User: What surface does the binder cover on this putative pre-16S rRNA nuclease from a Planctomycetota bacterium?

The target sequence is MGAVLALDYGTKRVGVAVTDSDRRYVFPRDTLTRTTPEDDLAALRAIVGDDGVDLMVVGVPFNADGTEGPMAKTAREWGGKLAEALGLPCEWVDERYTSQEAEEGLRETYPKNTRKRRMLRDRAAAVLILKTWMEHGPCD

The starting 88-residue minibinder is DRRRELFERAYRRFRERALRLRERALRRAPTEREREEIVEQVELLFFVVREQADPDDVESSIELFRLGLERLRRRLERTVRRFARRRQ

Model: It covers a strand and its flanking loops, around target Tyr25 to Asp30, and a neighboring helical face that includes Leu106, Leu120, Arg123 and Val127. The binder meets this surface with its second and third helices. All structures and binding effects here, however plausible, are computed rather than measured.

User: Each design mutates the current lead, initially the starting binder. What do Leu45Val, Leu64Phe and Leu67Val do?

Model: Predicted affinity decreases sharply. Leu64 rests against target Tyr25 and Phe27, and the other two leucines graze Phe27. The variant cannot be placed reliably, so its contacts offer no explanation.

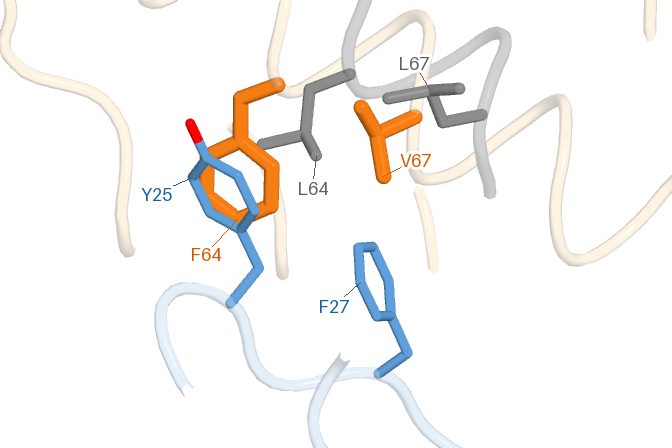
Leu64Phe and Leu67Val near target Tyr25 and Phe27, with old side chains gray, new ones orange and target residues blue. Only one of the repeated predictions is pictured each time, with dashes for its possible hydrogen bonds; the text follows the consensus of the predictions, so the two can differ.

User: What about Arg78Tyr, in the third helix?

Model: It is predicted to be harmless, but brings no gain and is not kept. Tyrosine loses arginine's salt bridge to target Asp50, while binder Arg75 gains a hydrogen bond to the backbone of target Pro28. That bridge seems dispensable.

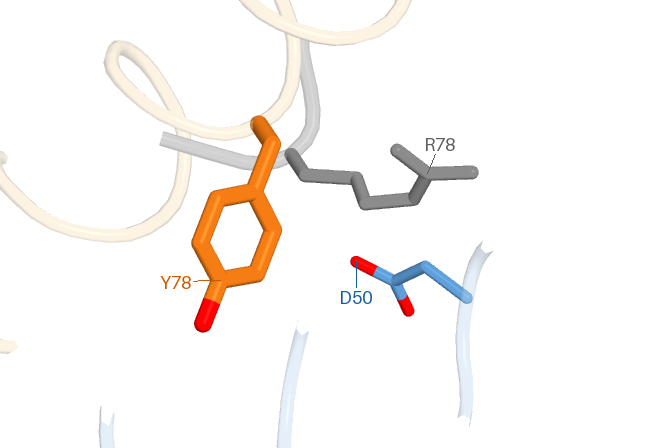
Arg78Tyr beside target Asp50.

User: And Glu36Asp, Gln41Glu and Arg75Gln?

Model: Predicted affinity is higher, making this the current lead. Arg75 pairs with target Asp30 but sits near the positive Arg29. Neutral glutamine hydrogen-bonds to Asp30, plausibly avoiding that repulsion. Position 36 makes no lasting contact, and Glu41 brings a like charge near Asp30, but no mutation can be credited alone.

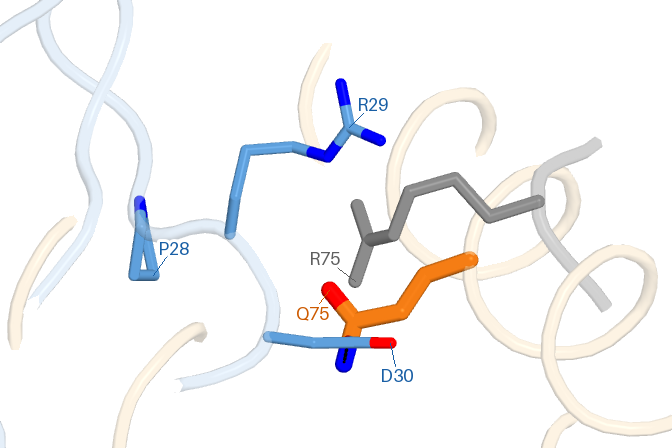
Arg75Gln with target Pro28, Arg29 and Asp30.

User: How do Glu40Asp, Phe47Ser and Arg50Tyr fare?

Model: They are expected to reduce affinity and are dropped. Phe47 lies against target Gly105, Leu106, Thr109 and Leu120, and small, polar serine leaves that patch, a likely cost. Position 40 switches its salt bridge from target Arg123 to Lys116, and Tyr50 loses arginine's faint contact with Thr109.

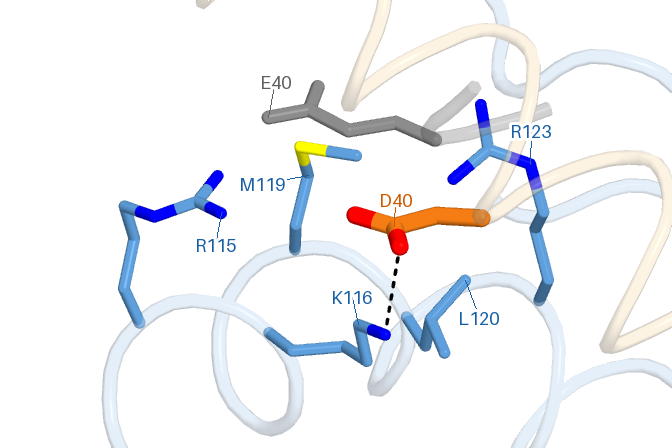
Glu40Asp among target Arg115, Lys116, Met119, Leu120 and Arg123.

User: What happens with Leu64Met and Gln75Asn?

Model: Predicted affinity is lower, so the current lead stays. Methionine keeps leucine's contact with target Tyr25 but loses Phe27. Asparagine, one carbon shorter than glutamine, no longer bonds to target Asp30. Either loss could matter.

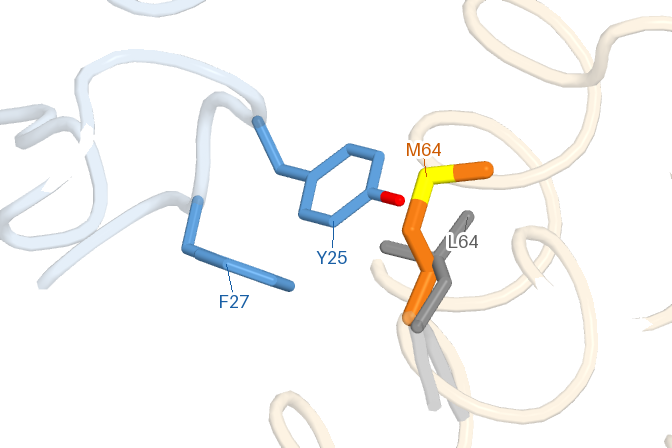
Leu64Met beside target Tyr25 and Phe27.

User: What about Leu67Ala with Gly68Gln?

Model: The pair is predicted to be helpful and is carried forward. Alanine still touches target Tyr25 and Phe27. Where glycine only brushes Phe27, glutamine lies against the ring and hydrogen-bonds to the Val26 backbone, a natural partner for an amide. Elsewhere, binder Glu51 gains a salt bridge to target Lys131, and Glu41 replaces Glu40 as the partner of target Arg123.

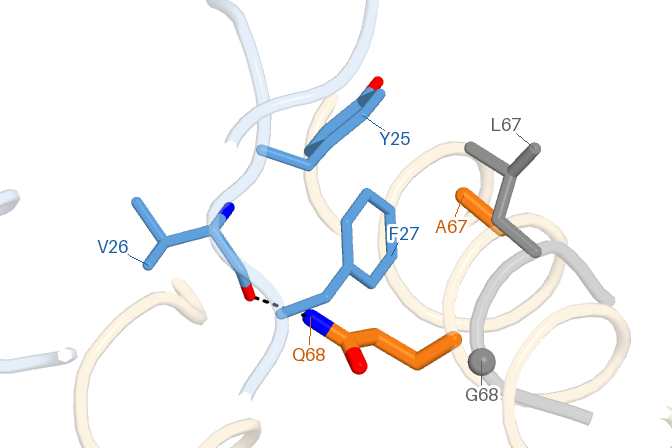
Leu67Ala and Gly68Gln with target Tyr25, Val26 and Phe27.

User: And Glu41Asp, in the second helix?

Model: Predicted affinity is essentially unchanged, and Glu41 stays. The shorter acid keeps the salt bridge to target Arg123 and is no longer close to Asp30, while binder Glu40 also pairs with Arg123. These apparent benefits yield no net gain.

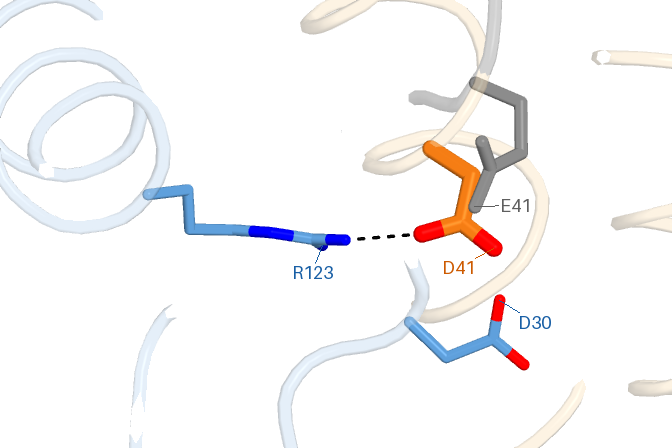
Glu41Asp with target Asp30 and Arg123.

User: What does Val48Lys do?

Model: It is predicted to be very harmful and is discarded. Valine sits against target Pro28 and Val127. No dependable binding arrangement emerges for lysine, whose long, charged side chain probably fits poorly in that nonpolar spot.

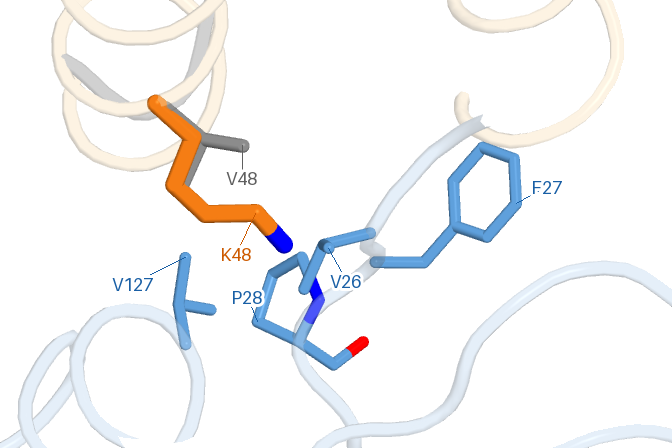
Val48Lys, laid onto the earlier design's pose, with target Val26, Phe27, Pro28 and Val127.

User: How about Leu44Gln, Arg50Leu and Leu64Ala?

Model: Predicted affinity is far lower, so none is kept. Leu44 nestles among target Pro28, Leu120, Arg123 and Ala124, whereas glutamine only hydrogen-bonds to Arg123, and the binder sits differently. Ala64 still meets target Tyr25, and Leu50 has no lasting partner. Losing Leu44's hydrophobic contacts is a plausible cause, though not an isolated one.

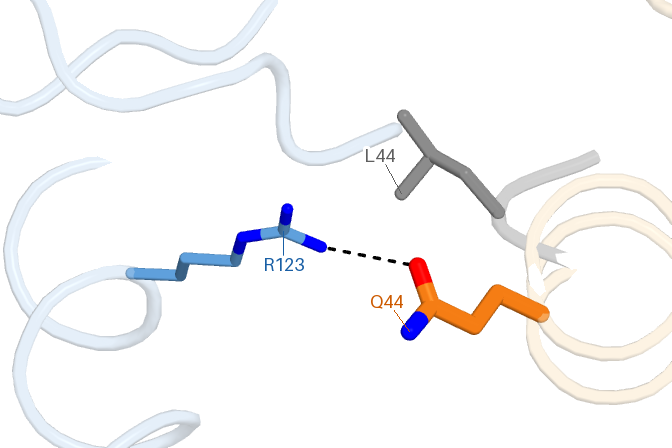
Leu44Gln near target Arg123, with the old binder laid onto the new pose.

User: And Glu43Lys, Gln52Asp and Glu63Arg?

Model: These are expected to reduce affinity greatly and are set aside. Both glutamates touch the target only lightly, but near its positive Lys116 and Arg24, which could repel the new charges. Gln52 hydrogen-bonds to the target Val26 backbone, and aspartate lacks its length and donor group. The variant's placement is too uncertain to check either idea.

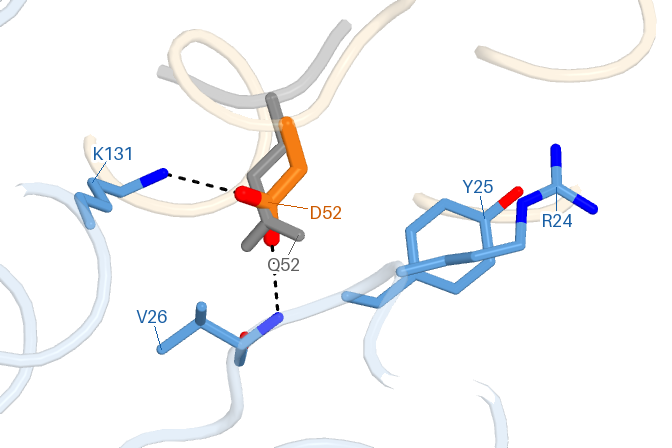
Gln52Asp with target Arg24, Tyr25, Val26 and Lys131.

User: What comes of Arg50Val and Leu64Ile?

Model: Predicted affinity decreases steeply, leaving the current lead in place. Val50 loses a slight contact with target Thr109, while Ile64 adds Phe27 to Tyr25. The binder shifts, and its Gln75 loses the hydrogen bond to target Asp30. Both new residues are beta-branched and may suit helices poorly, but the contacts alone hardly explain so large a loss.

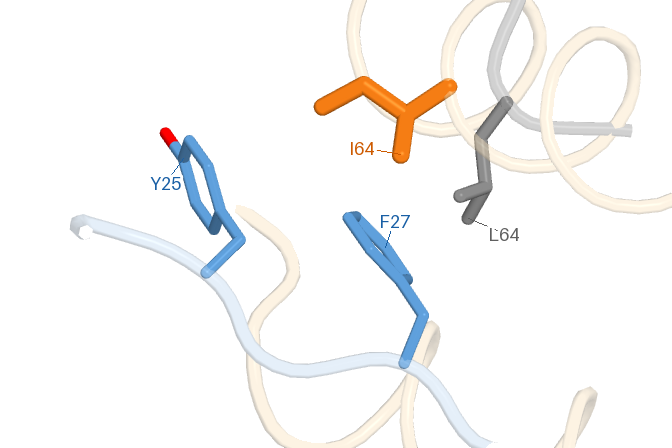
Leu64Ile near target Tyr25 and Phe27, with the old binder laid onto the new pose.

User: What about Glu43Ala and Glu51Gln?

Model: The combination is predicted to be harmful and is not retained. Ala43 settles against target Tyr110, which glutamate only skims. Gln51 still touches target Leu128 and Lys131 but loses the salt bridge and backbone hydrogen bond to Lys131, suggesting that the negative charge is useful.

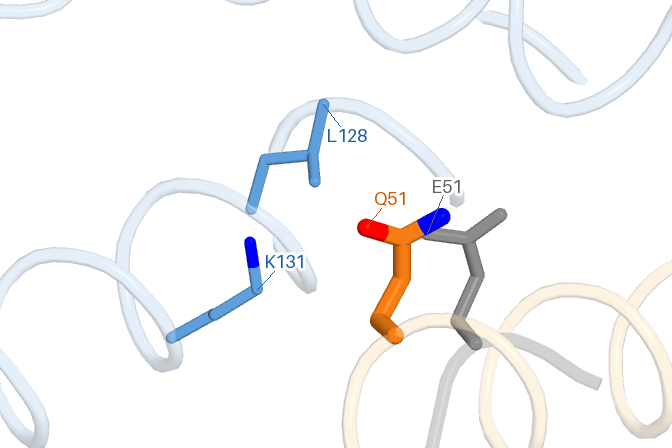
Glu51Gln beside target Leu128 and Lys131.

User: And Glu40Gly, Leu64Val and Arg71Ala?

Model: Predicted affinity is much lower, and all three are dropped. Gly40 gives up contact with target Met119 and may loosen the helix. Val64 still meets target Tyr25. Ala71 keeps Phe27 but loses arginine's salt bridge to target Asp51, and binder Gln68 loses its backbone partner. The damage may be cumulative.

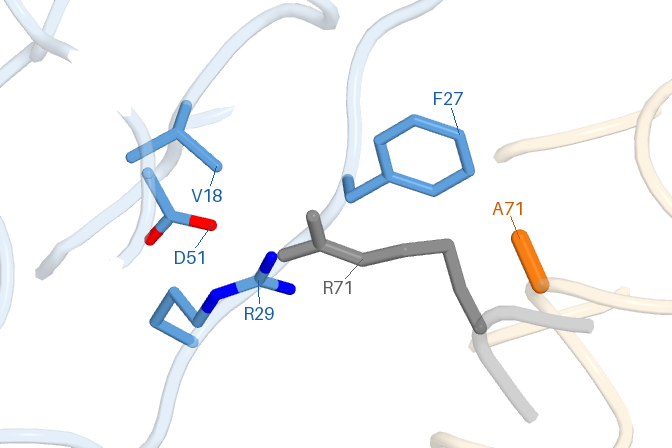
Arg71Ala with target Val18, Phe27, Arg29 and Asp51.

User: How do Val48Ala and Glu77Arg compare?

Model: Predicted affinity increases, and this becomes the current lead. Alanine retains valine's contacts with target Pro28 and Val127, while position 77 stays off the interface. Binder Glu43 now lies against target Tyr110 and Leu120, and Glu40 takes target Arg123 back from Glu41. A smaller residue at 48 may let the helix settle, though Arg77 could contribute indirectly.

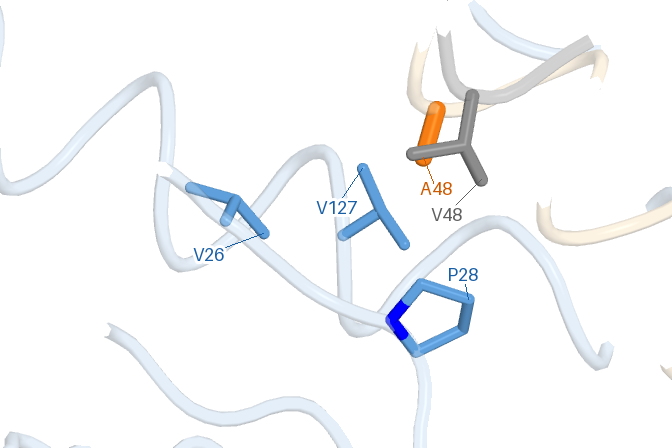
Val48Ala with target Val26, Pro28 and Val127.

User: What does Arg71Ala do on its own?

Model: It is expected to reduce affinity, so Arg71 stays. Alanine still touches target Phe27 but cannot pair with Asp51. That salt bridge appears to outweigh any repulsion between the arginine and target Arg29.

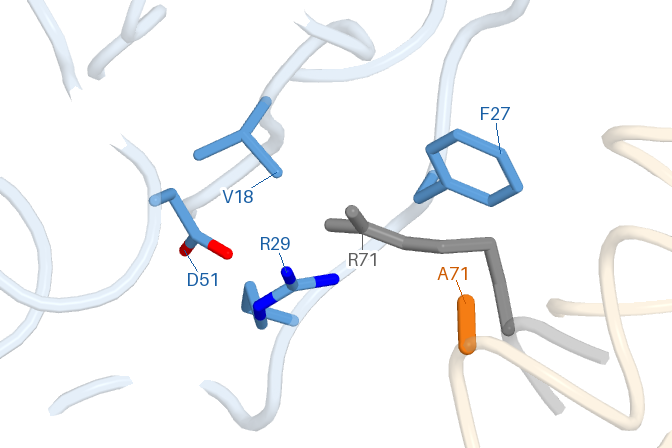
Arg71Ala among target Val18, Phe27, Arg29 and Asp51.

User: And Glu40Asp with Glu43Gln?

Model: They are predicted to be strongly harmful and are left out. The shorter acid again trades target Arg123 for Lys116. Gln43 touches target Thr109 and Tyr110 but loses glutamate's hydrogen bond to Tyr110 and its contact with Leu120. Binder Gln75 and Arg82 also lose their bonds to target Asp30, so even conservative changes seem to spread across the interface.

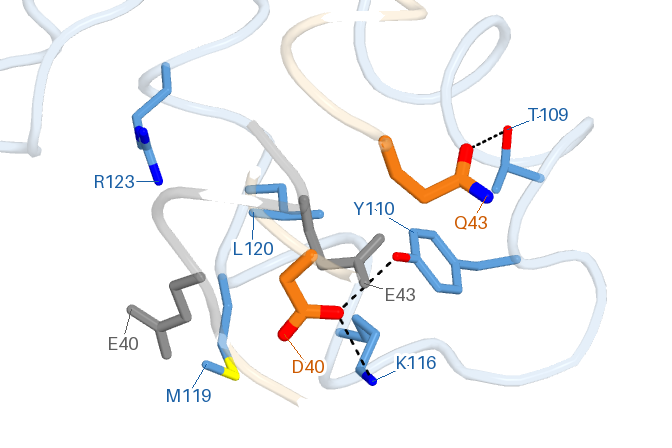
Glu43Gln and Glu40Asp with target Thr109, Tyr110, Lys116, Met119, Leu120 and Arg123.

User: What about Phe47Ile, Glu63Trp and Arg71Met?

Model: Predicted affinity decreases greatly, and the current lead holds. Phe47 spans target Ala102, Gly105, Leu106, Ala124, Val127 and Leu128, whereas isoleucine reaches only Leu106, Leu120 and Ala124, probably underfilling the patch. Met71 loses the salt bridge to target Asp51, and bulky Trp63 merely grazes Tyr25.

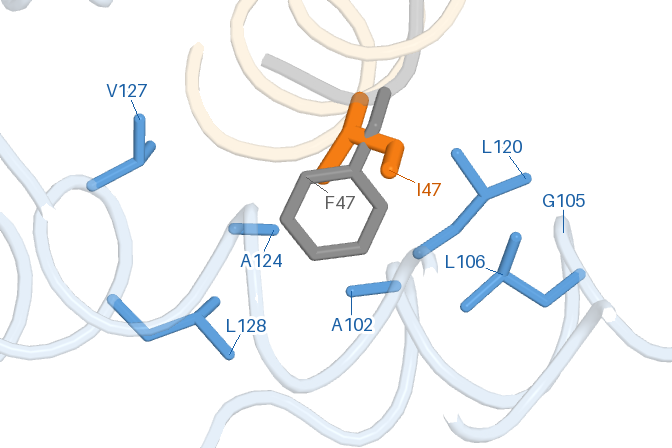
Phe47Ile among target Ala102, Gly105, Leu106, Leu120, Ala124, Val127 and Leu128.

User: And Leu45Phe?

Model: It is expected to enhance affinity and joins the current lead. Both side chains contact target Pro28, so the gain is not explained by a new partner, and binder Ala48 even loses target Val127. Aromatic rings often stack well against proline, which may be the advantage.

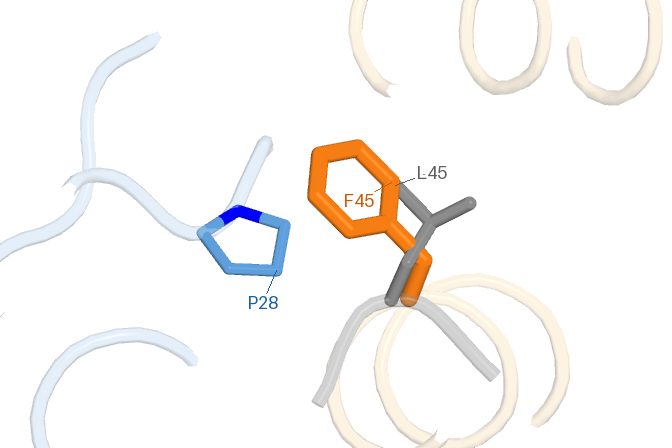
Leu45Phe beside target Pro28.

User: What does Ala67Leu do?

Model: It is predicted to be harmless, without benefit, so alanine stays. Both residues touch target Tyr25 and Phe27, and binder Ser60 replaces Glu63 in hydrogen-bonding to Tyr25. This tolerance hints that Gly68Gln drove the earlier paired gain, although the background has since changed.

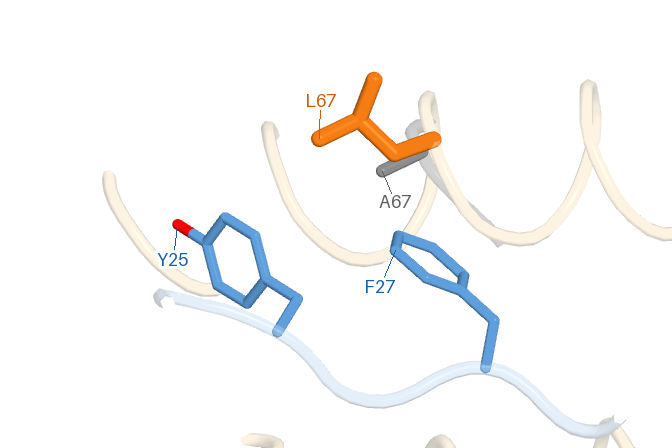
Ala67Leu with target Tyr25 and Phe27.

User: Which design is best overall?

Model: The one carrying Glu36Asp, Gln41Glu, Leu45Phe, Val48Ala, Leu67Ala, Gly68Gln, Arg75Gln and Glu77Arg. Its predicted affinity is far higher than the starting binder's, and its interface is modelled with confidence.

Its sequence is DRRRELFERAYRRFRERALRLRERALRRAPTERERDEIVEEVELFFFAVREQADPDDVESSIELFRAQLERLRRQLRRTVRRFARRRQ

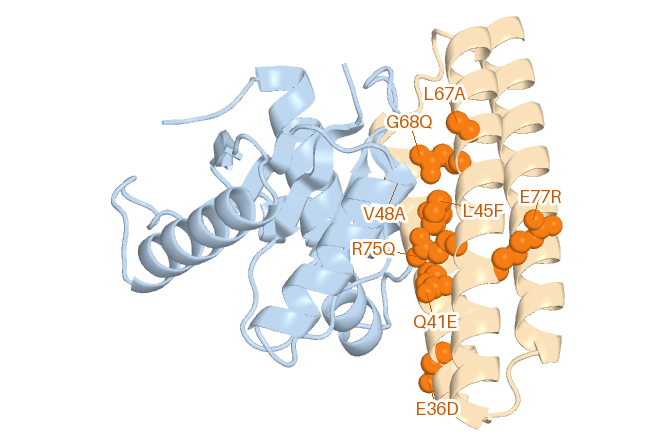
The final complex, with the target pale blue, the binder pale orange and side chains that differ from the start as orange spheres.

User: So what does this target want from a binder?

Model: The predictions favor a nonpolar core on the binder's second helix: Leu44 against target Pro28 and Leu120, aromatic Phe45 against Pro28, broad Phe47 on the patch around Leu106 and Val127, and a small residue at 48. Around that core they favor glutamates at 40, 43 and 51, facing target Arg123, Tyr110 and Lys131.

Along the target strand, they favor glutamines at binder positions 52 and 68 for the Val26 backbone, Leu64 against Tyr25, Arg71 paired with target Asp51, and neutral Gln75 beside Arg29 and Asp30. Binder positions 41, 67 and 78 tolerate the single swaps tried.

The clearest things to avoid are lysine at 48 and loss of the arginine at 71. The predictions also disfavor a polar residue at 44, shrinking 40 or 47, removing the negative charge at 43 or 51, and replacing Leu64, though that evidence comes only from combined mutations.